Researcher: How does a nanobody grip a site where greasy side chains lie among lysines and exposed backbone? The target is large ribosomal subunit protein uL13 from the Parcubacteria group.

Target sequence: MIQALKRKEHTINAEGEILGRLASRIAVLLRGKHKPEFERNLDLGDTVIVENVDKIKVTGNKFNDKIYYKSSDRPGGLKKTTMKAIVMDKGWGEILRRSVYRMLPGNHLRSDIMKRLIIK

Starting nanobody: QVQLQESGGGLVQAGGSLRLSCAASGYTDGIAATGWYRQAPGKEREFVAAIDIEGDTLYADSVKGRFTISRDNAKNTVYLQMNSLKPEDTAVYYCAALVIYDERPRFYWGQGTQVTVSS

Structure prediction before any mutation:
């Protein structure tokens, strides 16, 4: 049995979409929560293809002020970066990818689930 | 609509210095940040440095300590001072401005200027 027979592809146009709302919708599809057979310990989710991520809607205050935190493996380190820094370095796709990542459960399936998010 | 014009590229010996300029015209009030990017033959365009409207700067690790980005608001011009140049810095350098207007982000790109660092 190949999982492709049970996985659908969803194409989403990101133009004009609000980041948090878009990321939540993507997370539902990637997890398979929209499916009646959904179970938390099974990876029954779909593939999501996102187009036009560079045209996402963003408020000016969030662009200027948003900070992302990550714990350092090193003693005494809490690392942070800004939305501005991520966008200038890696683009809006990385912003969307990070937002979706935070909305997925932090279990062993998350890495595989994220591989089905394709940002064009 | 923002238009960007790069200048200052050229041929320079390894260890030398070069200063790039990016002059912005048009709707410059909406610029949230301006950056420099570079693309070597056969490689993807990569980030070099950026400066925002508050004057905060960001650098790629490969250029920290060697490159300095700055802005002259009176001339609507962003500069990239490149010191201690290495042959691996050879690339077409592009200026880009991120404009946010009415909650819609857009990157505007210059045409690029060639920097060649000889050994």
């Amino acid at each position: 049995m190949i999982q492709a027979l049970k996985r659908k592809e969803h194409t989403i146009n990101a133009e004009g979409e609000i980041l948090g709302r878009l990321a939540s919708r993507i997370a539902v599809l990637l997890r398979g929560k929209h499916k009646p057979e959904f179970e938390r310990n099974l990876d029954l989710g779909d593939t999501v293809i996102v187009e036009n991520v560079d045209k996402i809607k963003v408020t000016g205050n969030k662009f200027n002020d948003k900070i992302y935190y990550k714990s350092s493996d090193r003693p005494g380190g809490l690392k942070k970066t800004t939305m501005k820094a991520i966008v200038m370095d890696k683009g809006w796709g990385e912003i969307l990818r990070r937002s979706v990542y935070r909305m997925l459960p932090g279990n062993h399936l998350r890495s595989d689930i994220m591989k089905r998010l394709i940002i064009k | 609509q923002v238009q960007l014009q790069e200048s200052g590229g050229g041929l320079v010996q390894a260890g030398g210095s070069l200063r790039l300029s990016c002059a912005a015209s048009g709707y410059t009030d909406g610029i949230a940040a301006t950056g420099w990017y570079r693309q070597a033959p056969g490689k993807e365009r990569e980030f070099v440095a950026a400066i925002d409207i508050e004057g905060d700067t960001l650098y790629a690790d490969s250029v920290k300590g060697r490159f300095t980005i700055s802005r002259d608001n009176a001339k609507n011009t962003v500069y990239l001072q490149m010191n201690s140049l290495k042959p691996e810095d050879t690339a077409v350098y592009y200026c880009a401005a991120l404009v946010i207007y009415d909650e819609r982000p857009r990157f505007y790109w210059g045409q690029g200027t060639q920097v060649t660092v000889s050994s």

Modeller: It has to cover the nonpolar groups without stranding the polar ones away from water. Here the binder's framework and CDR loops surround target M88, with CDR2 beside target K84 and CDR3 across target F63 and K57 to T59. Numbering is sequential along each chain, with no antibody scheme. Every structure and outcome here is computed, with no affinity measurement behind it.

Researcher: The first round is D52->I/E54->Y. Both CDR2 acids form salt bridges with target K84. What happens without them?

Modeller: Computed binding goes down sharply from the starting design, and no reliable pose emerges. Removing both charges probably leaves the lysine poorly compensated, though neither mutation can be blamed individually.

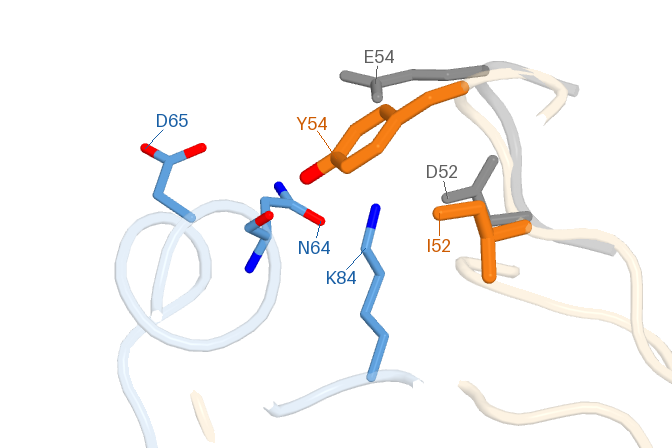
D52->I/E54->Y overlaid on the earlier pose near target N64, D65 and K84, with old side chains gray, new ones orange and target residues blue. In every panel, a dashed line is a polar contact in that particular model; a bond that most other predictions lack is treated as absent in the text.

Researcher: What about E103->Y? This CDR3 glutamate lies along target K57, V58 and T59, with a salt bridge to K57 and a backbone hydrogen bond to V58.

Modeller: It scores far below the starting design, and its placement is uncertain. A bulky, neutral ring may suit this lysine-bearing loop less well than a flexible acid.

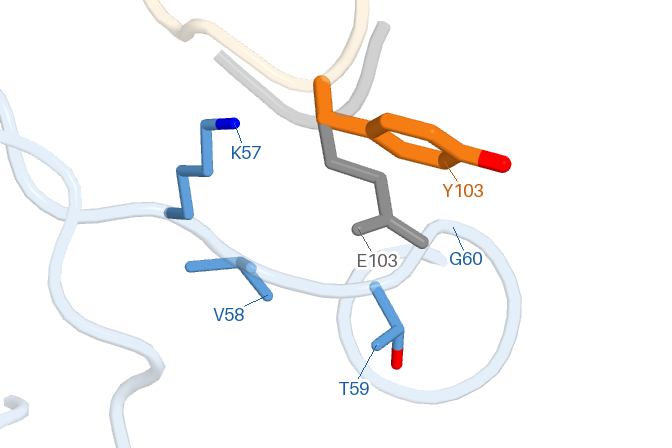
E103->Y beside target K57, V58, T59 and G60.

Researcher: And L58->I/I100->R? Binder L58 in CDR2 touches target A85, and I100 in CDR3 rests on target F63.

Modeller: The pair comes out ahead in the prediction and becomes the best design so far. I58 still touches A85, while R100 keeps the F63 contact and hydrogen-bonds to the target backbone at V58 and G60. Binder L98, R104 and P105 gain contacts with target V87, K55 and F63 respectively, although E103 loses its salt bridge and P105 leaves target I56 and V58. Arginine plausibly helps by combining a nonpolar stem with a hydrogen-donating tip, but this round cannot separate the mutations.

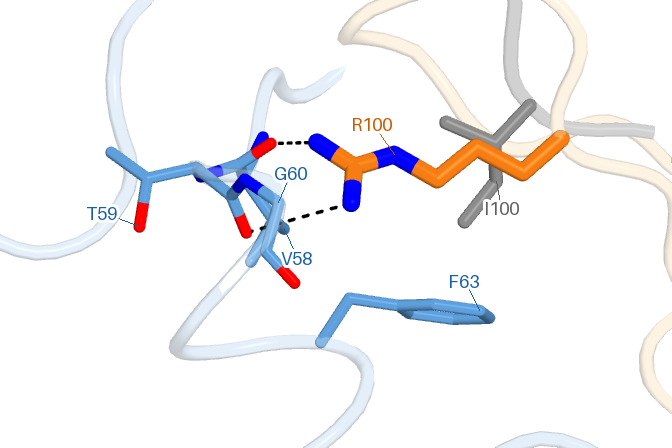
I100->R with target V58, T59, G60 and F63.

Researcher: With both carried forward, what does T34->S do? That CDR1 threonine only grazes target M88.

Modeller: It is predicted to bind much worse. Serine grazes M88 too, but binder D52 loses its salt bridge, and R104 moves from target K55 toward the like-charged K57, even as E103 regains its bridge there. Threonine's methyl may help support the loops from within.

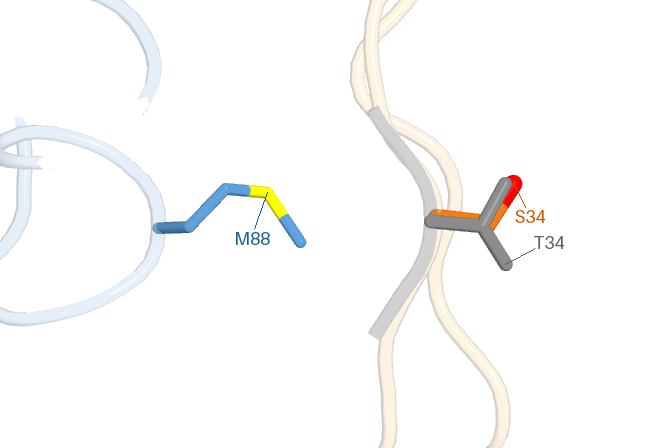
T34->S near target M88.

Researcher: Also in CDR1, A32 touches target F63 and K84, and G35 just reaches target M88. How does A32->V/G35->R fare?

Modeller: It falls far behind the best design so far in the prediction, with no dependable pose. Both side chains grow, so crowding is a reasonable guess.

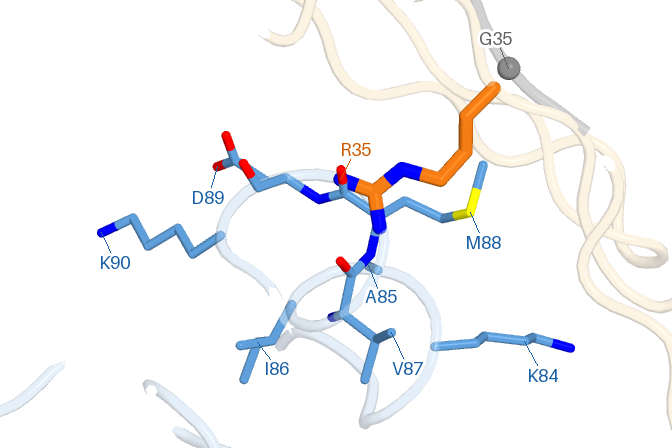
G35->R overlaid on the earlier pose, beside target residues K84 through K90.

Researcher: A32->W/P105->Y changes that alanine along with the CDR3 proline lying against target F63 and W92. What follows?

Modeller: Computed binding drops steeply, and the model cannot settle on a complex. Two large rings may not fit, and losing proline could also loosen CDR3.

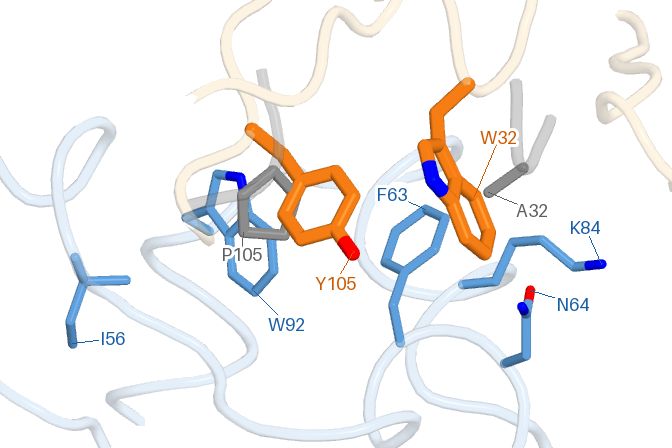
A32->W/P105->Y among target I56, F63, N64, K84 and W92.

Researcher: What of T34->L/L98->Y? Binder T34 is barely in contact, whereas L98 in CDR3 nestles among target F63, V87 and M88.

Modeller: This is predicted to be strongly deleterious. There is no trustworthy pose to inspect, but tyrosine could push a hydroxyl into a greasy cluster, and leucine could disturb the support beneath CDR1.

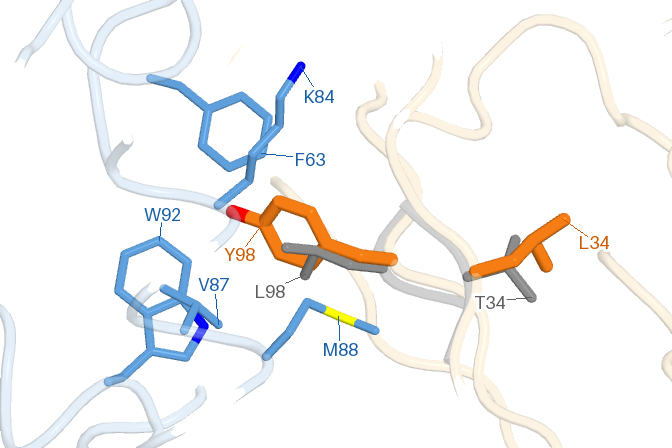
T34->L/L98->Y overlaid on the earlier pose, with target F63, V87, M88 and W92.

Researcher: How about A32->G/L98->I, at two binder positions that both touch target F63?

Modeller: It scores far below the best design so far and has no well-defined binding mode. Glycine removes a methyl and isoleucine moves a branch toward the backbone, so exact shape may matter here as well as greasiness.

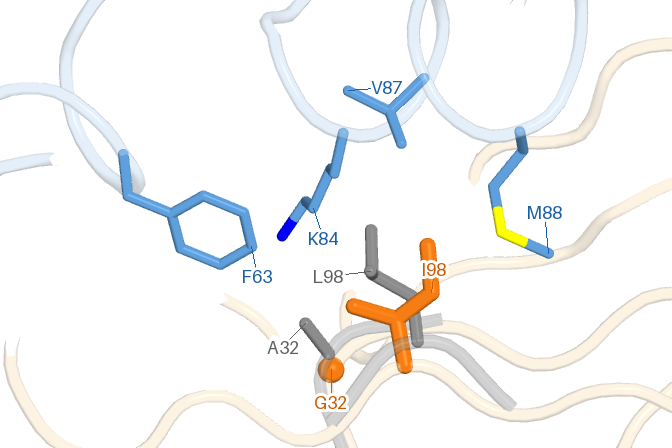
A32->G/L98->I overlaid on the earlier pose, with target F63, K84, V87 and M88.

Researcher: In CDR3, A96 brushes target M88, and P105 meets target F63 and W92. What does A96->S/P105->L give?

Modeller: Much worse predicted binding. S96 has no consistent contact, while L105 keeps both aromatic partners and adds a backbone hydrogen bond to W92. Binder D56 gains a salt bridge to target K84, but R100 loses target G60 and F63, L98 loses target V87, and R106 nears the like-charged target K55. The rearrangement of CDR3 seems to cost more than the new contacts return.

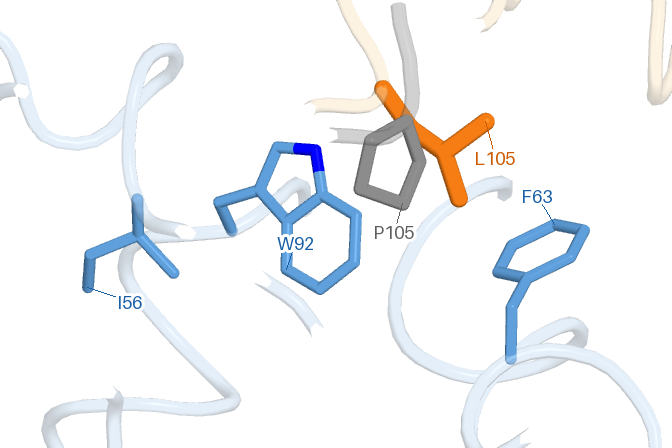
P105->L with target I56, F63 and W92.

Researcher: And I58->T/L98->G? Binder I58 sits on target A85, and L98 on the target's nonpolar cluster.

Modeller: Computed binding goes down a long way, leaving no credible pose. Deleting the leucine side chain probably opens a cavity, though the threonine may contribute too.

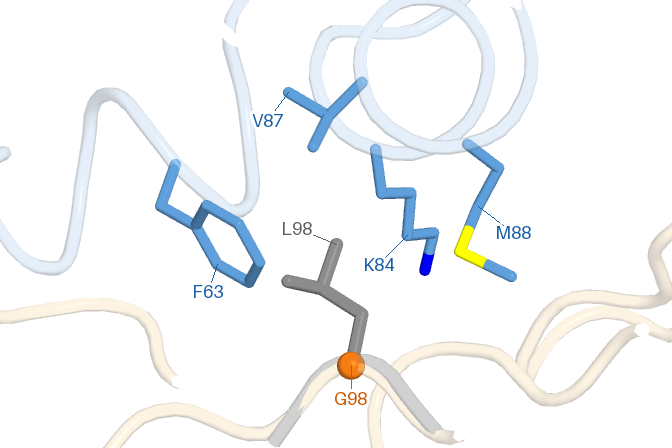
L98->G overlaid on the earlier pose, facing target F63, K84, V87 and M88.

Researcher: D52->L/L98->Y replaces that same leucine and an acid paired with target K84. Where does it land?

Modeller: Far behind in the prediction, with its position on the target unresolved. Both variants carrying Y98 fare badly, which casts suspicion on the tyrosine without isolating it.

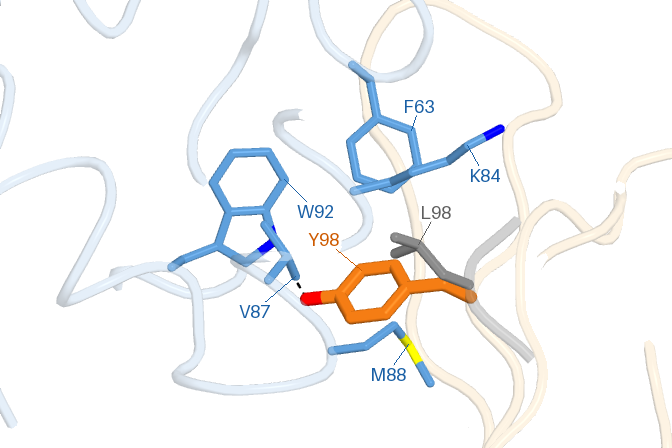
L98->Y among target F63, K84, V87, M88 and W92.

Researcher: What about I58->H/F107->L? Binder I58 touches target A85, and F107 in CDR3 covers target V87 and M88.

Modeller: It scores below the best design so far. H58 contacts and hydrogen-bonds to target D89, but L107 hardly reaches M88. The new polar bond may not repay the lost nonpolar cover.

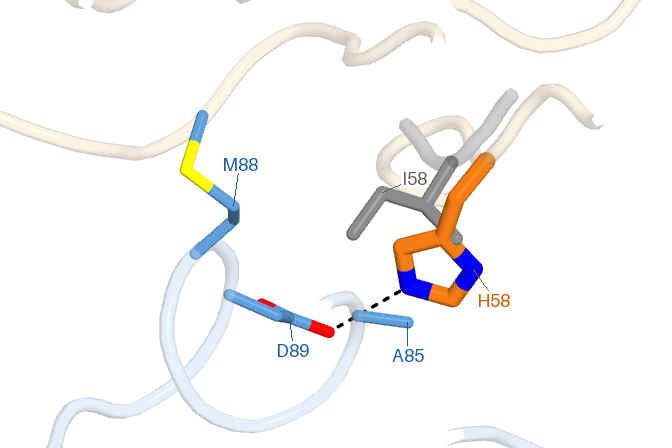
I58->H near target A85, M88 and D89.

Researcher: And F107->W alone, over the same target V87 and M88?

Modeller: It is predicted to bind far worse, and no convincing complex forms. The space that accommodates a phenyl ring may be too tight for an indole.

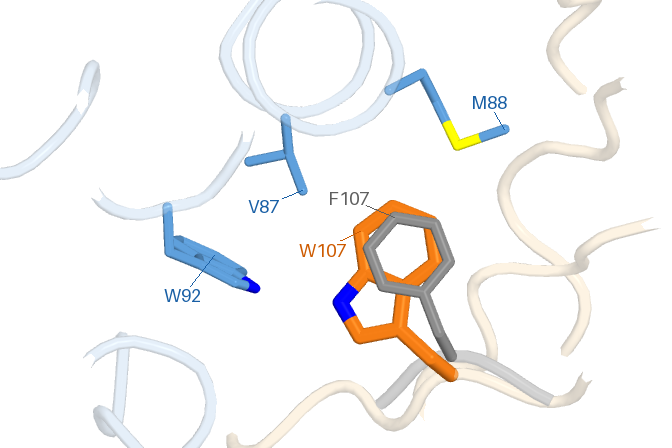
F107->W overlaid on the earlier pose, with target V87, M88 and W92.

Researcher: Binder D52 both leans on target K84 and forms a salt bridge with it. What does D52->T do?

Modeller: Computed binding goes up, making this the best design so far. T52 still leans on K84, binder E54 keeps its own salt bridge, and I58 gains contact with target D89. One acid may be enough for this lysine, with a small neutral neighbour costing less to remove from water.

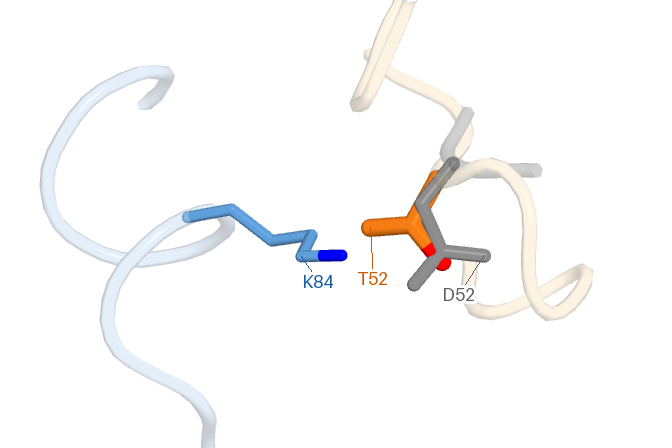
D52->T beside target K84.

Researcher: Keeping T52, what happens with R100->I? The arginine touches target F63 and bonds to the target backbone at V58 and G60.

Modeller: The reversal is predicted to be strongly deleterious. Isoleucine keeps F63 but cannot make those hydrogen bonds. Binder L98, R104 and P105 lose contact with target K84, K55 and F63 respectively, although E103 recovers its salt bridge. This isolates the arginine's contribution, which likely lies in anchoring CDR3.

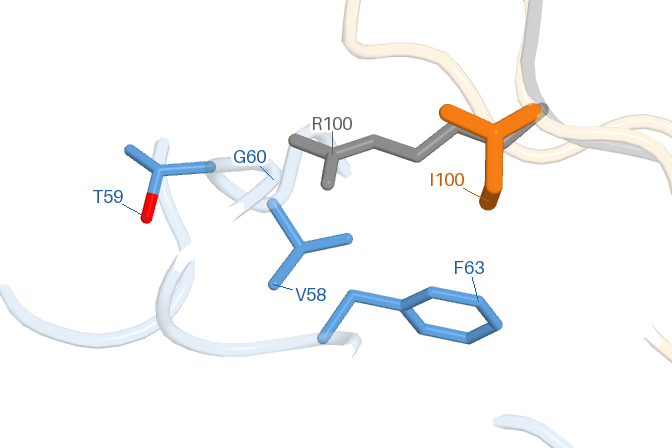
R100->I with target V58, T59, G60 and F63.

Researcher: How does F107->I compare, in place of the ring on target V87 and M88?

Modeller: It comes out behind in the prediction. I107 only skims V87, binder L98 loses M88, T52 loses target K84, and R104 shifts toward the like-charged target K57. A branched aliphatic side chain apparently lacks the ring's reach.

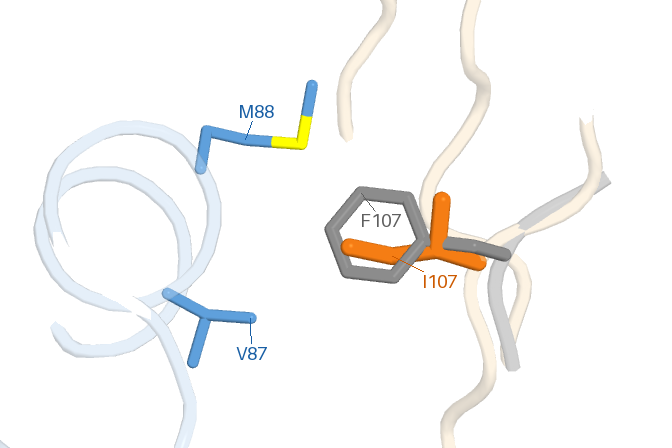
F107->I next to target V87 and M88.

Researcher: E103->L/F107->Y changes that ring and the glutamate, which now touches target K57 and T59 and pairs its backbone with target V58. What is the result?

Modeller: It scores far below the best design so far. L103 keeps K57 and the backbone bond but loses T59, while Y107 retains its packing and adds a hydrogen bond to the backbone of target V87. These contacts do not explain so large a fall.

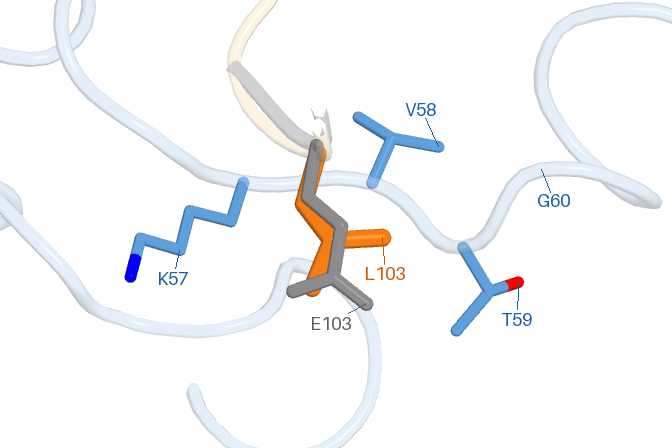
E103->L alongside target K57, V58, T59 and G60.

Researcher: What about E103->G alone, against that same target loop?

Modeller: Predicted binding is much worse. G103 makes only glancing contact with target K57 and V58, and the backbone bond disappears. Binder T52 and L98 also lose target K84, and R104 loses target K55. Glycine may leave CDR3 too flexible to hold the pairing.

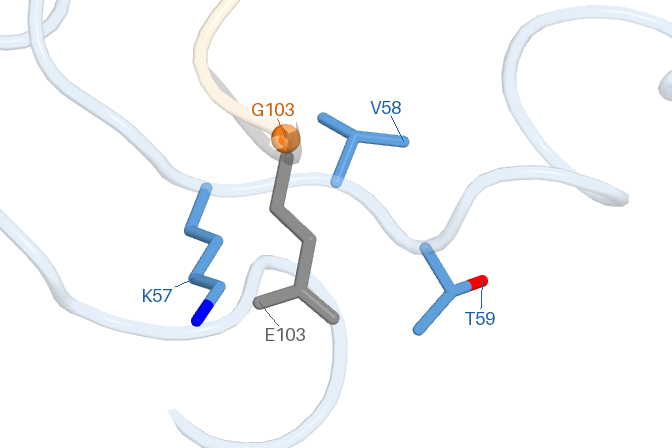
E103->G with target K57, V58 and T59.

Researcher: And E103->Y on the present design, where the glutamate meets target K57, V58 and T59 without a salt bridge?

Modeller: Computed binding goes down, though less drastically than when this mutation is made in the starting design. Tyrosine keeps the packing and the backbone bond, so the contacts offer no clear reason. A negative charge may help near the target's lysines even without a direct bridge.

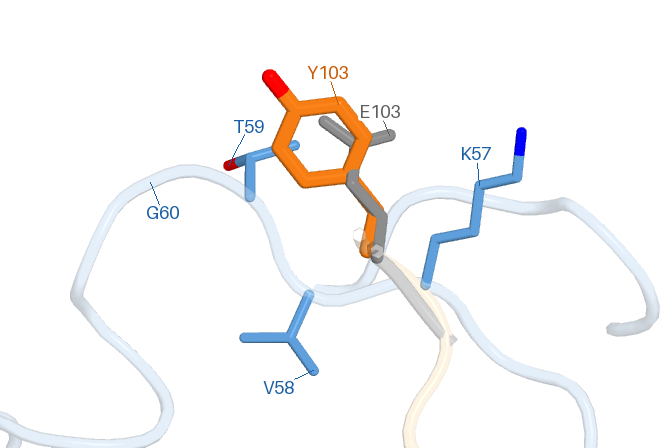
E103->Y against target K57, V58, T59 and G60.

Researcher: Which design is best overall?

Modeller: The one carrying D52->T/L58->I/I100->R. It is predicted to bind far better than the starting design, with a confidently modelled interface.

Its sequence: QVQLQESGGGLVQAGGSLRLSCAASGYTDGIAATGWYRQAPGKEREFVAAITIEGDTIYADSVKGRFTISRDNAKNTVYLQMNSLKPEDTAVYYCAALVRYDERPRFYWGQGTQVTVSS

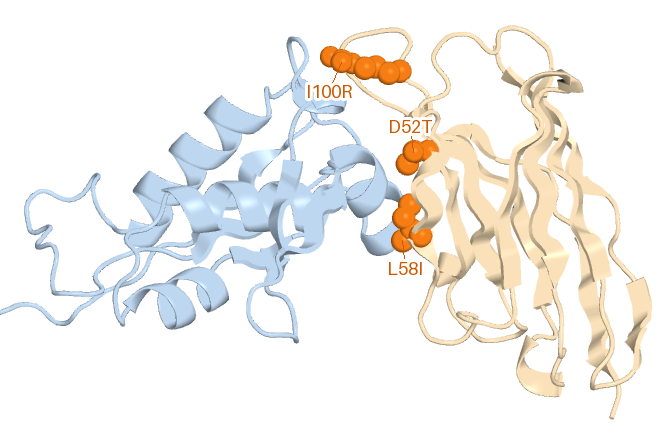
The whole final complex, with the target pale blue, the binder pale orange and the side chains that differ from the start as orange spheres.

Researcher: So what does this target want from a binder?

Modeller: The predictions favor a closely fitted nonpolar surface around target M88, supplied by binder A33, Y37, F47, A50, L98 and F107, with Y37 also bonding to its backbone. Binder A32 and P105 extend the cover to target F63. Phenylalanine suits position 107 better than isoleucine or tryptophan, while the evidence for A32, I58, L98 and P105 comes only from paired mutations.

At the polar edges, they favor arginine at binder position 100 to reach the backbone of target V58 and G60, and glutamate at 103 to lie along the same loop. Target K84 is best served by small, neutral T52 beside acidic E54.

They argue against enlarging or hollowing out the nonpolar core, stripping both acids from CDR2's contact with K84, putting glycine at binder position 103, or treating a barely contacting residue such as T34 as free to change. An added hydrogen bond or salt bridge is no assurance of better predicted binding, especially when existing packing is lost with it.